# A nanobody interface on a maltose acetyltransferase domain-containing protein

A methionine, with its flexible, sulfur-bearing side chain, sits in a loop just ahead of a short strand in the target, a maltose acetyltransferase domain-containing protein from Bacillaceae. Helices and further loops complete the site. The binder is a nanobody of 124 residues. All structures and binding effects described here are predicted by computation, and none is measured.

Target sequence: MKDKLKIHYKRGTEELKRDNIRAHRLNQEFNNTDVEEFERKEEIIRTLFGSVGDHPSLEHNFHCDLGYNIHVGDNFYAGYNCTILDMTEVIIGDNYLYENGDKLAEKLALLDD

Starting nanobody: EVQLVESGGGLVQPGGSLRLSCAASGFTFYRAGMSWVRQAPGKGLEWIGRILVDGVTAWNPSLESLVTISRDNSKNTLYLQMNSLRAEDTATYYCAREFIIITSSGETDVLPVWGQGTTVTVSS

Predicted structure:
Amino acid sequence: MKDKLKIHYKRGTEELKRDNIRAHRLNQEFNNTDVEEFERKEEIIRTLFGSVGDHPSLEHNFHCDLGYNIHVGDNFYAGYNCTILDMTEVIIGDNYLYENGDKLAEKLALLDD
Amino acid sequence: EVQLVESGGGLVQPGGSLRLSCAASGFTFYRAGMSWVRQAPGKGLEWIGRILVDGVTAWNPSLESLVTISRDNSKNTLYLQMNSLRAEDTATYYCAREFIIITSSGETDVLPVWGQGTTVTVSS
Repeated sequence: MKDKLKIHYKRGTEELKRDNIRAHRLNQEFNNTDVEEFERKEEIIRTLFGSVGDHPSLEHNFHCDLGYNIHVGDNFYAGYNCTILDMTEVIIGDNYLYENGDKLAEKLALLDD
Repeated sequence: EVQLVESGGGLVQPGGSLRLSCAASGFTFYRAGMSWVRQAPGKGLEWIGRILVDGVTAWNPSLESLVTISRDNSKNTLYLQMNSLRAEDTATYYCAREFIIITSSGETDVLPVWGQGTTVTVSS
């Protein structure tokens, strides 16, 4: 299993800097929602991620680097303190459950339709 | 149309160095992680390494001291610098877009977009 720790490279193009700030603000906004703001939480997720299937559910506190490199299928669930280091494209299939907030490693896998 | 075109291969003597290039088009290069793989004659694919959007790299441990991966986002180009080449480094070298795909059955490694490859021959 590859090392899950990533060194965040802060130096990039002006576009990458803007993208990173966008994602961090959306992370912050999501993590400051009230627990019963289900529609707002989903709205933020659909704004943050590159693509989202039906019925996404994320618990607080969620973190990612860019957002738009994250693609999830239907019934995606992430438990508390999930971190996705999406400095490459991360594609998560249908019915995936992240139960204990482990950081996702960048792995190559089969694309989901 | 997504395209990846490798170049820079050829014949090189043992101990020599070579830099391979991968020209990318048809997608937003600066947003993509990229990887290099190779296939020696009669062998399976061997992962060389990858470079992430922020420039952070990871390597096949067996190749760590021999290769350097870099990218130039202004030219949409990925590079592989190889040093101290040996006969066993003879292979066709491919660049690929890197994806992490996770399903309910686990993680799998898939390189869904590849170039045509460039052949490196290390021979005296």

Residues are numbered sequentially along each chain, without an antibody numbering scheme, which makes the target's methionine Met87. Every change is in the binder. Each mutant is built from and compared with the reference, the best design up to that point. The starting design has no reliably modelled position on the target, so no contacts can be assigned to its residues.

## CDR3 and position 56 of CDR2

The first mutant combines V56L in CDR2 with F99K in CDR3, lengthening an aliphatic side chain and exchanging an aromatic ring for a positive charge. With both in place, the binder is predicted to roughly match the reference. Leu56 rests against target Asp112, and Lys99 forms a salt bridge with target Glu89. These plausible contacts bring no net advantage, and neither change is kept.

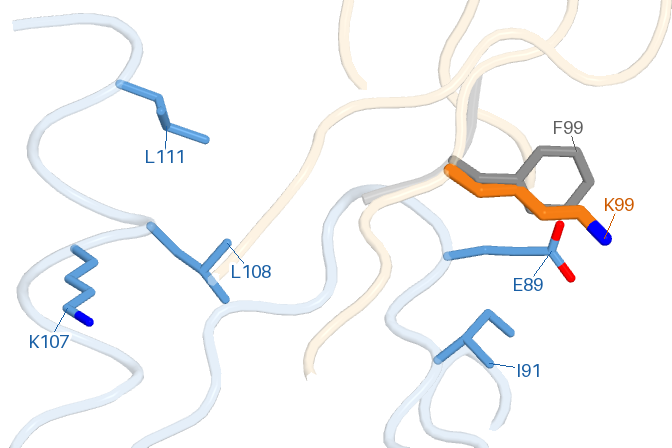
F99K is shown with target Glu89, Ile91, Lys107, Leu108 and Leu111, with the old side chain gray, the new one orange and target residues blue. These views use one predicted model apiece and draw its polar contacts as dashes; the text goes by what most predictions agree on, which may be fewer bonds.

P112A replaces a conformationally restricted proline in CDR3 with alanine. By prediction, this is probably a neutral change. Ala112 makes no lasting contact with the target, which may be why it matters so little. The proline stays.

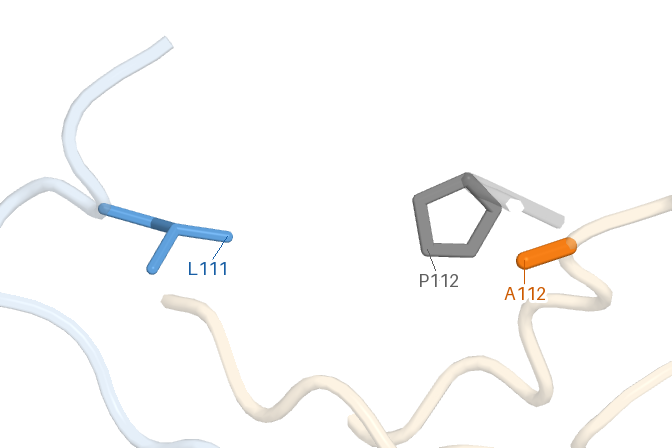
P112A is shown with target Leu111.

P112Y puts a large aromatic side chain at the same position. Once it is made, the binder is expected to grip the target about as tightly as the reference does. Its placement remains uncertain, and the change is set aside.

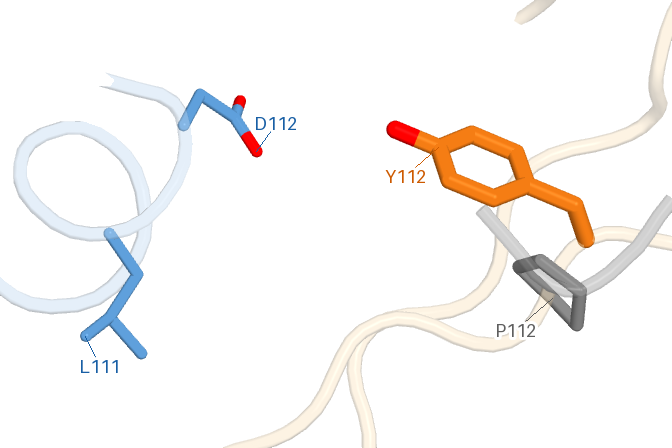
P112Y is shown with target Leu111 and Asp112.

I100P introduces a proline into CDR3. The prediction is that it may render the binder less potent at binding than the reference. No reliable complex emerges to explain this, although proline lacks a backbone NH and would interfere with any hydrogen bond that needs one here. Ile100 is retained.

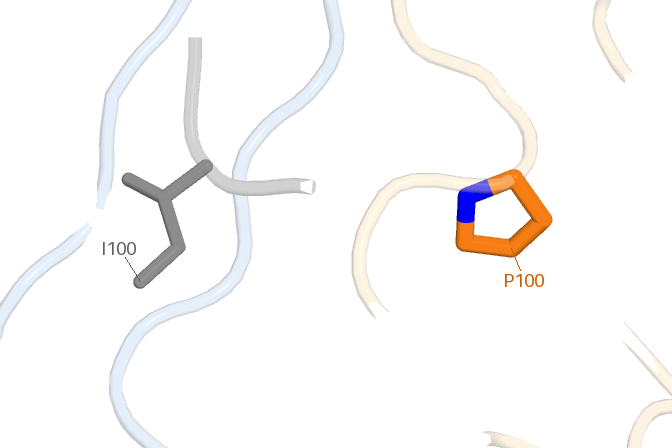
I100P is shown with the old binder laid onto the new pose and no target residue near enough to draw.

I102V shortens another CDR3 isoleucine by one carbon while preserving its branching. As modelled, it likely leaves complex formation unaffected. The binder still has no well-defined position, so contacts offer no explanation, and Ile102 stays.

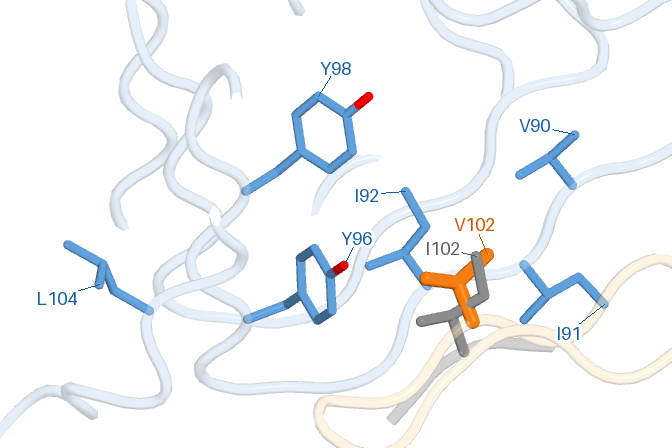
I102V is shown with target Val90, Ile91, Ile92, Tyr96, Tyr98 and Leu104.

V56F and L111F together place phenylalanines in CDR2 and CDR3. After these changes, the computed affinity is about the same. Neither ring settles against the target, so the added hydrophobic surface apparently goes unused. The starting design remains the reference.

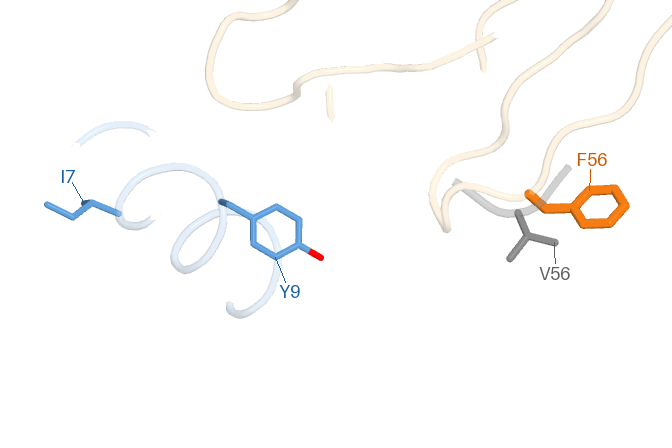
V56F is shown with target Ile7 and Tyr9.

## CDR2 and the methionine loop

V53A trims a branched CDR2 side chain to a single methyl group. With V53A in place, the binder is predicted to outperform the reference. The complex now has a defined geometry, in which Ala53 nestles against target Leu16 and Met87 and forms a backbone-to-backbone hydrogen bond with Met87. Such a bond requires the two main chains to approach closely, and the smaller side chain probably lets them do so. This mutant becomes the reference.

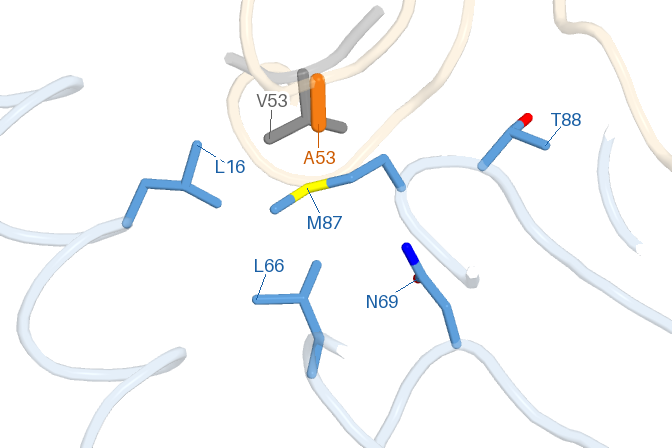
V53A is shown with target Leu16, Leu66, Asn69, Met87 and Thr88.

## The three CDRs around the target's strand and helix

T108I replaces a CDR3 threonine that has no persistent partner on the target. The modelled verdict is a probably neutral change. Ile108 finds no partner either, but the binder shifts. Its Ile102 gains contact with target Val90, while its Ser74, Ile100 and Ile101 lose contact with target His8, Val90 and Ile91, respectively. The rearrangement seems to balance out, and the change is dropped.

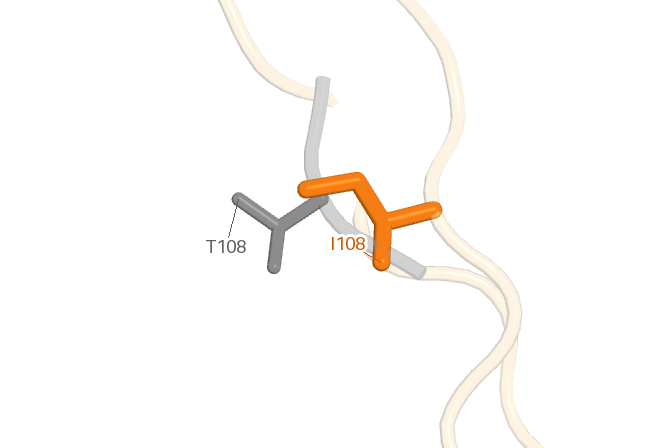
T108I is shown with no target residue near enough to draw.

Y30P in CDR1 and F99H in CDR3 alter two aromatic residues at once. In the reference, Tyr30 lies against Glu15 and Leu16 of a target helix and hydrogen-bonds to Asp19, while Phe99 covers Glu89 and Ile91 of the target strand. Once both changes are made, the binder is expected to grip far more loosely than the reference does. It can no longer be placed reliably. Losing the tyrosine's ring and hydroxyl is a plausible cause, but the histidine's share cannot be separated out. Neither change is kept.

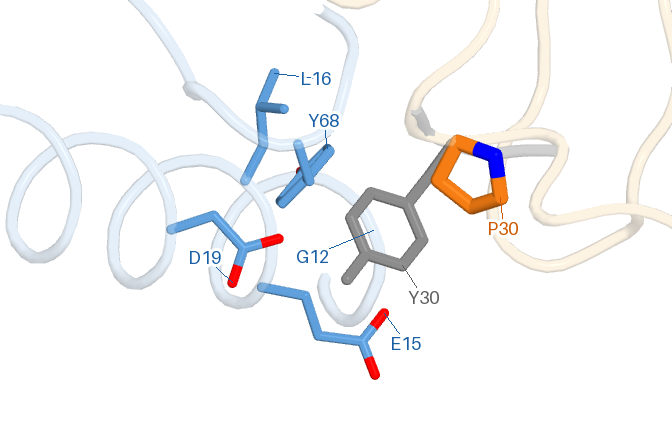
Y30P is shown on the earlier design's pose, with target Gly12, Glu15, Leu16, Asp19 and Tyr68.

I100V shortens a residue that touches target Thr88, Val90 and Leu108 and pairs its backbone with those of Glu89 and Ile91. By prediction, it may leave the binder about as potent at binding as the reference. Val100 gives up the side-chain packing but keeps the backbone hydrogen bonds, and binder Ser74 leaves target His8 as the complex shifts. Together with the proline mutant, this suggests that the main chain matters more here than the exact length of the side chain. Ile100 stays.

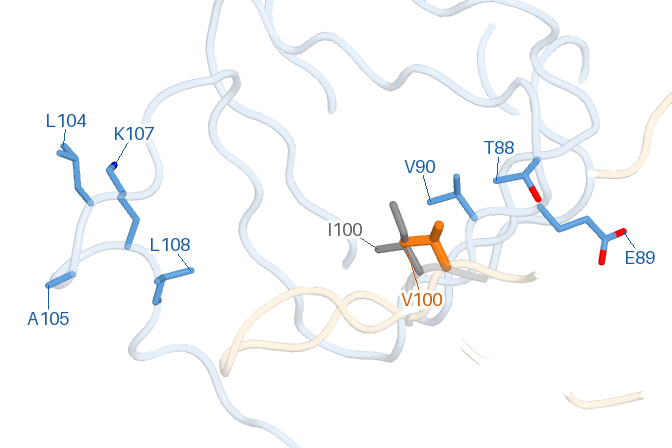
I100V is shown with target Thr88, Glu89, Val90, Leu104, Ala105, Lys107 and Leu108.

V110I enlarges a CDR3 valine that does not consistently reach the target. In the model, it likely has no effect on complex formation. The binder moves, but Ile110 remains unengaged, so the extra carbon presumably has nothing to contribute. Val110 is retained.

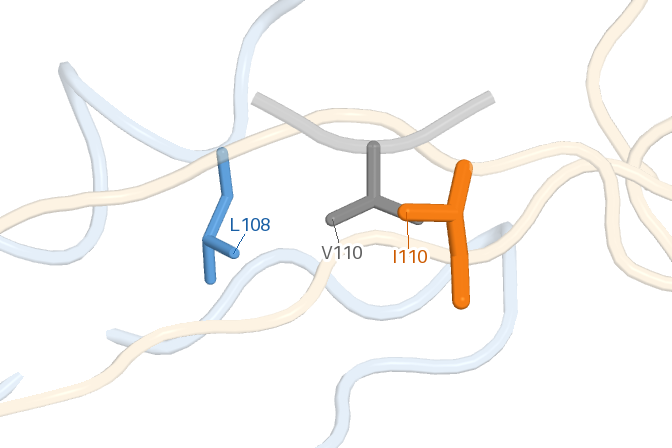
V110I is shown with target Leu108.

A53M puts a long side chain in place of the alanine that touches target Leu16 and Met87 and bonds to the Met87 backbone. After A53M, the predicted affinity is far lower, and the complex loses its defined geometry. Valine and methionine both fare worse than alanine, which points to a space too tight for larger residues, however well their hydrophobicity suits the neighbours. Ala53 stays.

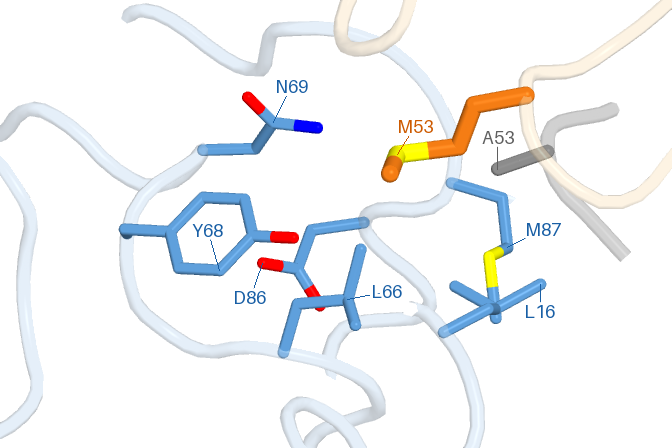
A53M is shown with target Leu16, Leu66, Tyr68, Asn69, Asp86 and Met87.

## The CDR3 rim near target Tyr96 and Leu104

T103D places a negative charge where a threonine only grazes target Gly93 and Tyr96. With T103D in place, the binder outperforms the reference in the prediction. Asp103 itself merely brushes Tyr96, but the binder resettles. Its Tyr30 now packs against target Asp19 and its Ile102 against Val90, while its Ser74 and Ile100 lose their contacts with target His8 and Val90. The benefit is probably indirect, since the aspartate's own contact does not account for it. T103D joins V53A in the reference.

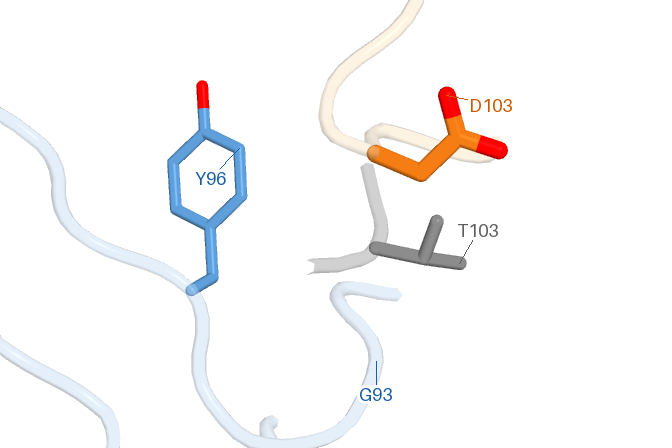
T103D is shown with target Gly93 and Tyr96.

D103R reverses the charge of that aspartate at the edge of target Tyr96. The computed result is probably a worse binder. Arg103 touches Tyr96 just as lightly, but the complex shifts and loses the packing of binder Tyr30 on target Asp19 and of binder Ile102 on target Val90. This fits the idea that position 103 influences how the whole binder sits. The change is not kept.

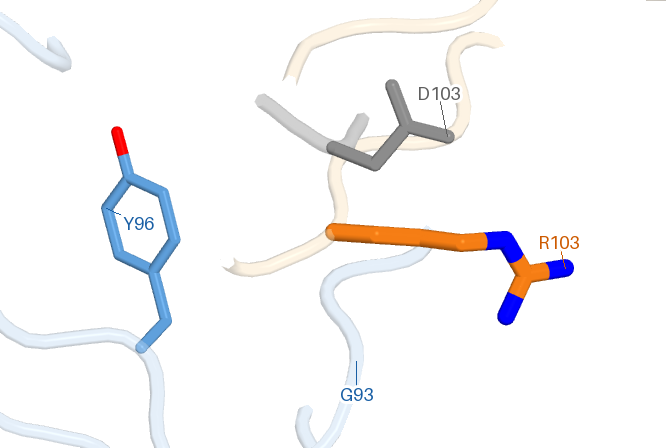
D103R is shown with target Gly93 and Tyr96.

D103W exchanges the same lightly engaged aspartate for a bulky indole. Once it is made, the binder is expected to hold the target more loosely than the reference does. Trp103 finds no stable contact. The binder shifts and its Ile100 regains target Val90, but the same Tyr30 and Ile102 packing is lost, along with a backbone hydrogen bond from binder Gly33 to target Thr88. Aspartate stays, though these mutants cannot tell whether its size or its charge matters more.

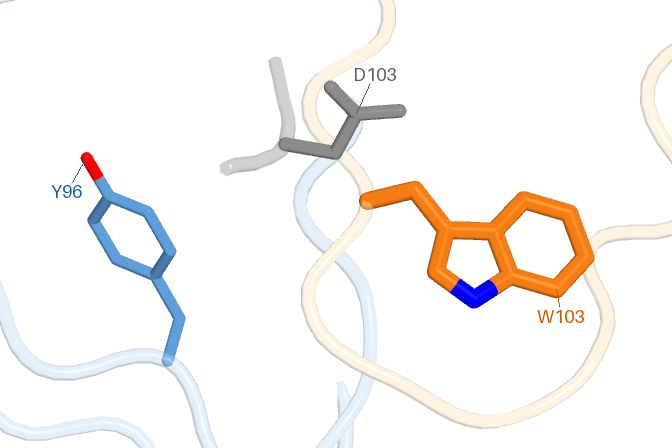
D103W is shown with target Tyr96.

E107D preserves the charge but shortens a CDR3 glutamate that skims target Leu104. The model suggests that it may render the binder less potent at binding than the reference. Asp107 has no lasting contact, and the binder shifts with the same gains and losses elsewhere as in the tryptophan mutant. Reach therefore seems to matter even when charge is conserved, and Glu107 is retained.

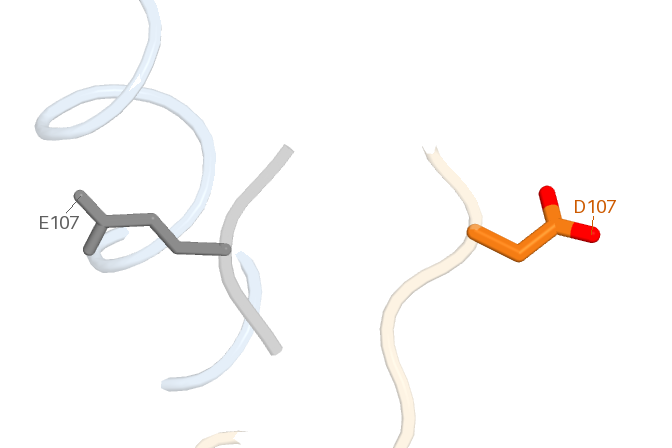
E107D is shown with the old binder laid onto the new pose and no target residue near enough to draw.

## The bases of CDR2 and CDR3

R50Y in CDR2 and E98L in CDR3 remove two opposite charges. Arg50 has no regular contact with the target, while Glu98 hydrogen-bonds through its backbone to target Thr88. As modelled, the pair likely favors complex formation. Tyr50 lies against target Leu108 and Leu111, and Leu98 preserves the bond to Thr88. The binder also shifts, bringing its framework Trp47 against target Leu110 and Leu111 and its Asp109 against target Leu108. An aromatic ring plausibly suits this leucine-rich patch better than arginine does, but neither change is tested alone, so the credit belongs to the pair. Both enter the reference.

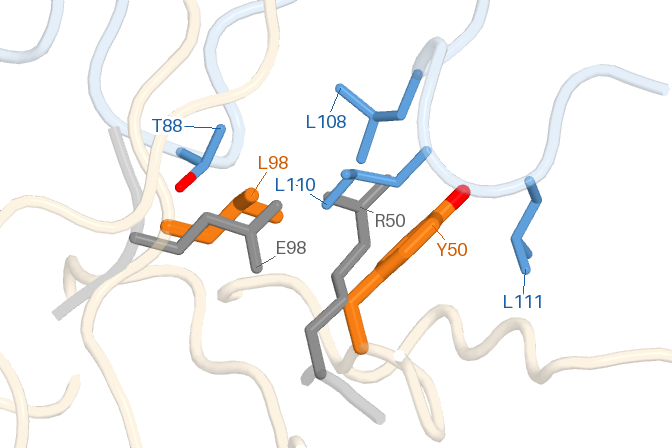
E98L and R50Y are shown with target Thr88, Leu108, Leu110 and Leu111.

F99S replaces the ring lying over target Glu89 and Ile91 with a small hydroxyl-bearing side chain. After F99S, the computed affinity is higher. Ser99 touches Glu89 and hydrogen-bonds to it, although binder Ile101 loses its contact with target Ile91. A compact donor may suit the glutamate better than a hydrophobic ring does. Polarity alone may not suffice, since the lysine and histidine mutants bring no gain, though each carries a second change on a different background. F99S is kept.

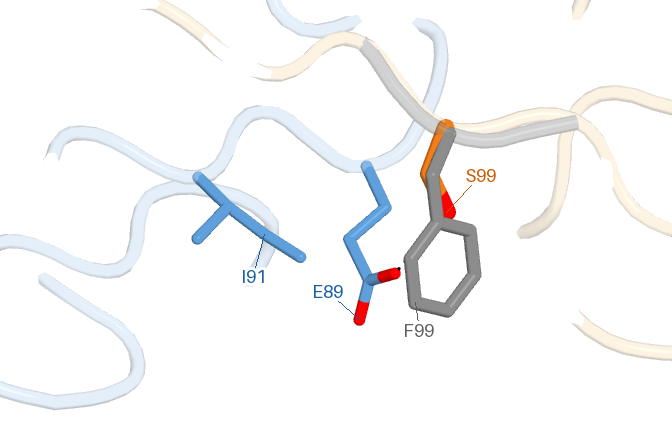
F99S is shown with target Glu89 and Ile91.

## The assembled interface

The best design of the series carries R50Y, V53A, E98L, F99S and T103D. It is predicted to bind far better than the starting design, through a well-defined interface.

Best design: EVQLVESGGGLVQPGGSLRLSCAASGFTFYRAGMSWVRQAPGKGLEWIGYILADGVTAWNPSLESLVTISRDNSKNTLYLQMNSLRAEDTATYYCARLSIIIDSSGETDVLPVWGQGTTVTVSS

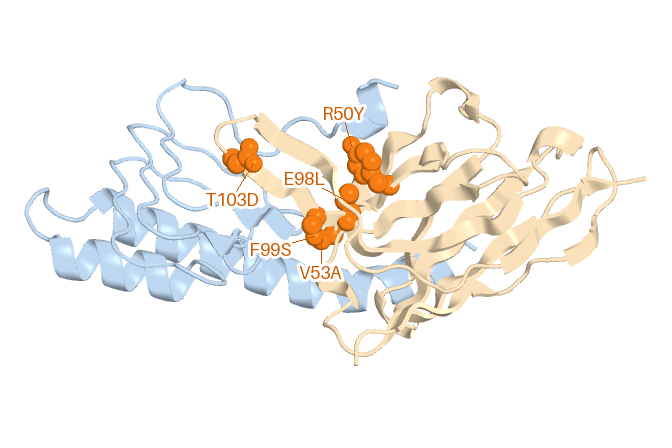
The whole complex is shown with the target pale blue, the binder pale orange and the side chains that differ from the start as orange spheres.

The predictions favor a binder that pairs its CDR3 main chain with the target strand. Binder Ile100 bonds to the backbone of target Glu89 and Ile91, and binder Ile102 to that of Ile91 and Gly93. Branched aliphatic side chains suit both positions, with Ile102 resting among target Val90, Ile92, Tyr96 and Leu104. Beside them, the binder's small polar Ser99 meets target Glu89, and the backbones of its Leu98 and Gly33 bond to target Thr88.

Around target Met87, the predictions favor a close fit from binder Leu52, Ala53 and Asp54, with a very small side chain at 53. Aromatic residues serve on the flanks. Binder Tyr30 lies along the target helix and shares target Asp19 with a salt bridge from binder Arg31, while binder Trp47 and Tyr50 cover target Leu110 and Leu108. At the CDR3 rim, aspartate is preferred at 103 and the longer glutamate at 107, which in this design reaches the backbone of target Ala105.

The predictions argue against bulk at binder position 53, proline at 100, arginine or tryptophan at 103, a shortened acid at 107, and the combination of Pro30 with His99. Extra hydrophobic surface at positions that do not engage the target, such as 108 and 110, brings no expected gain.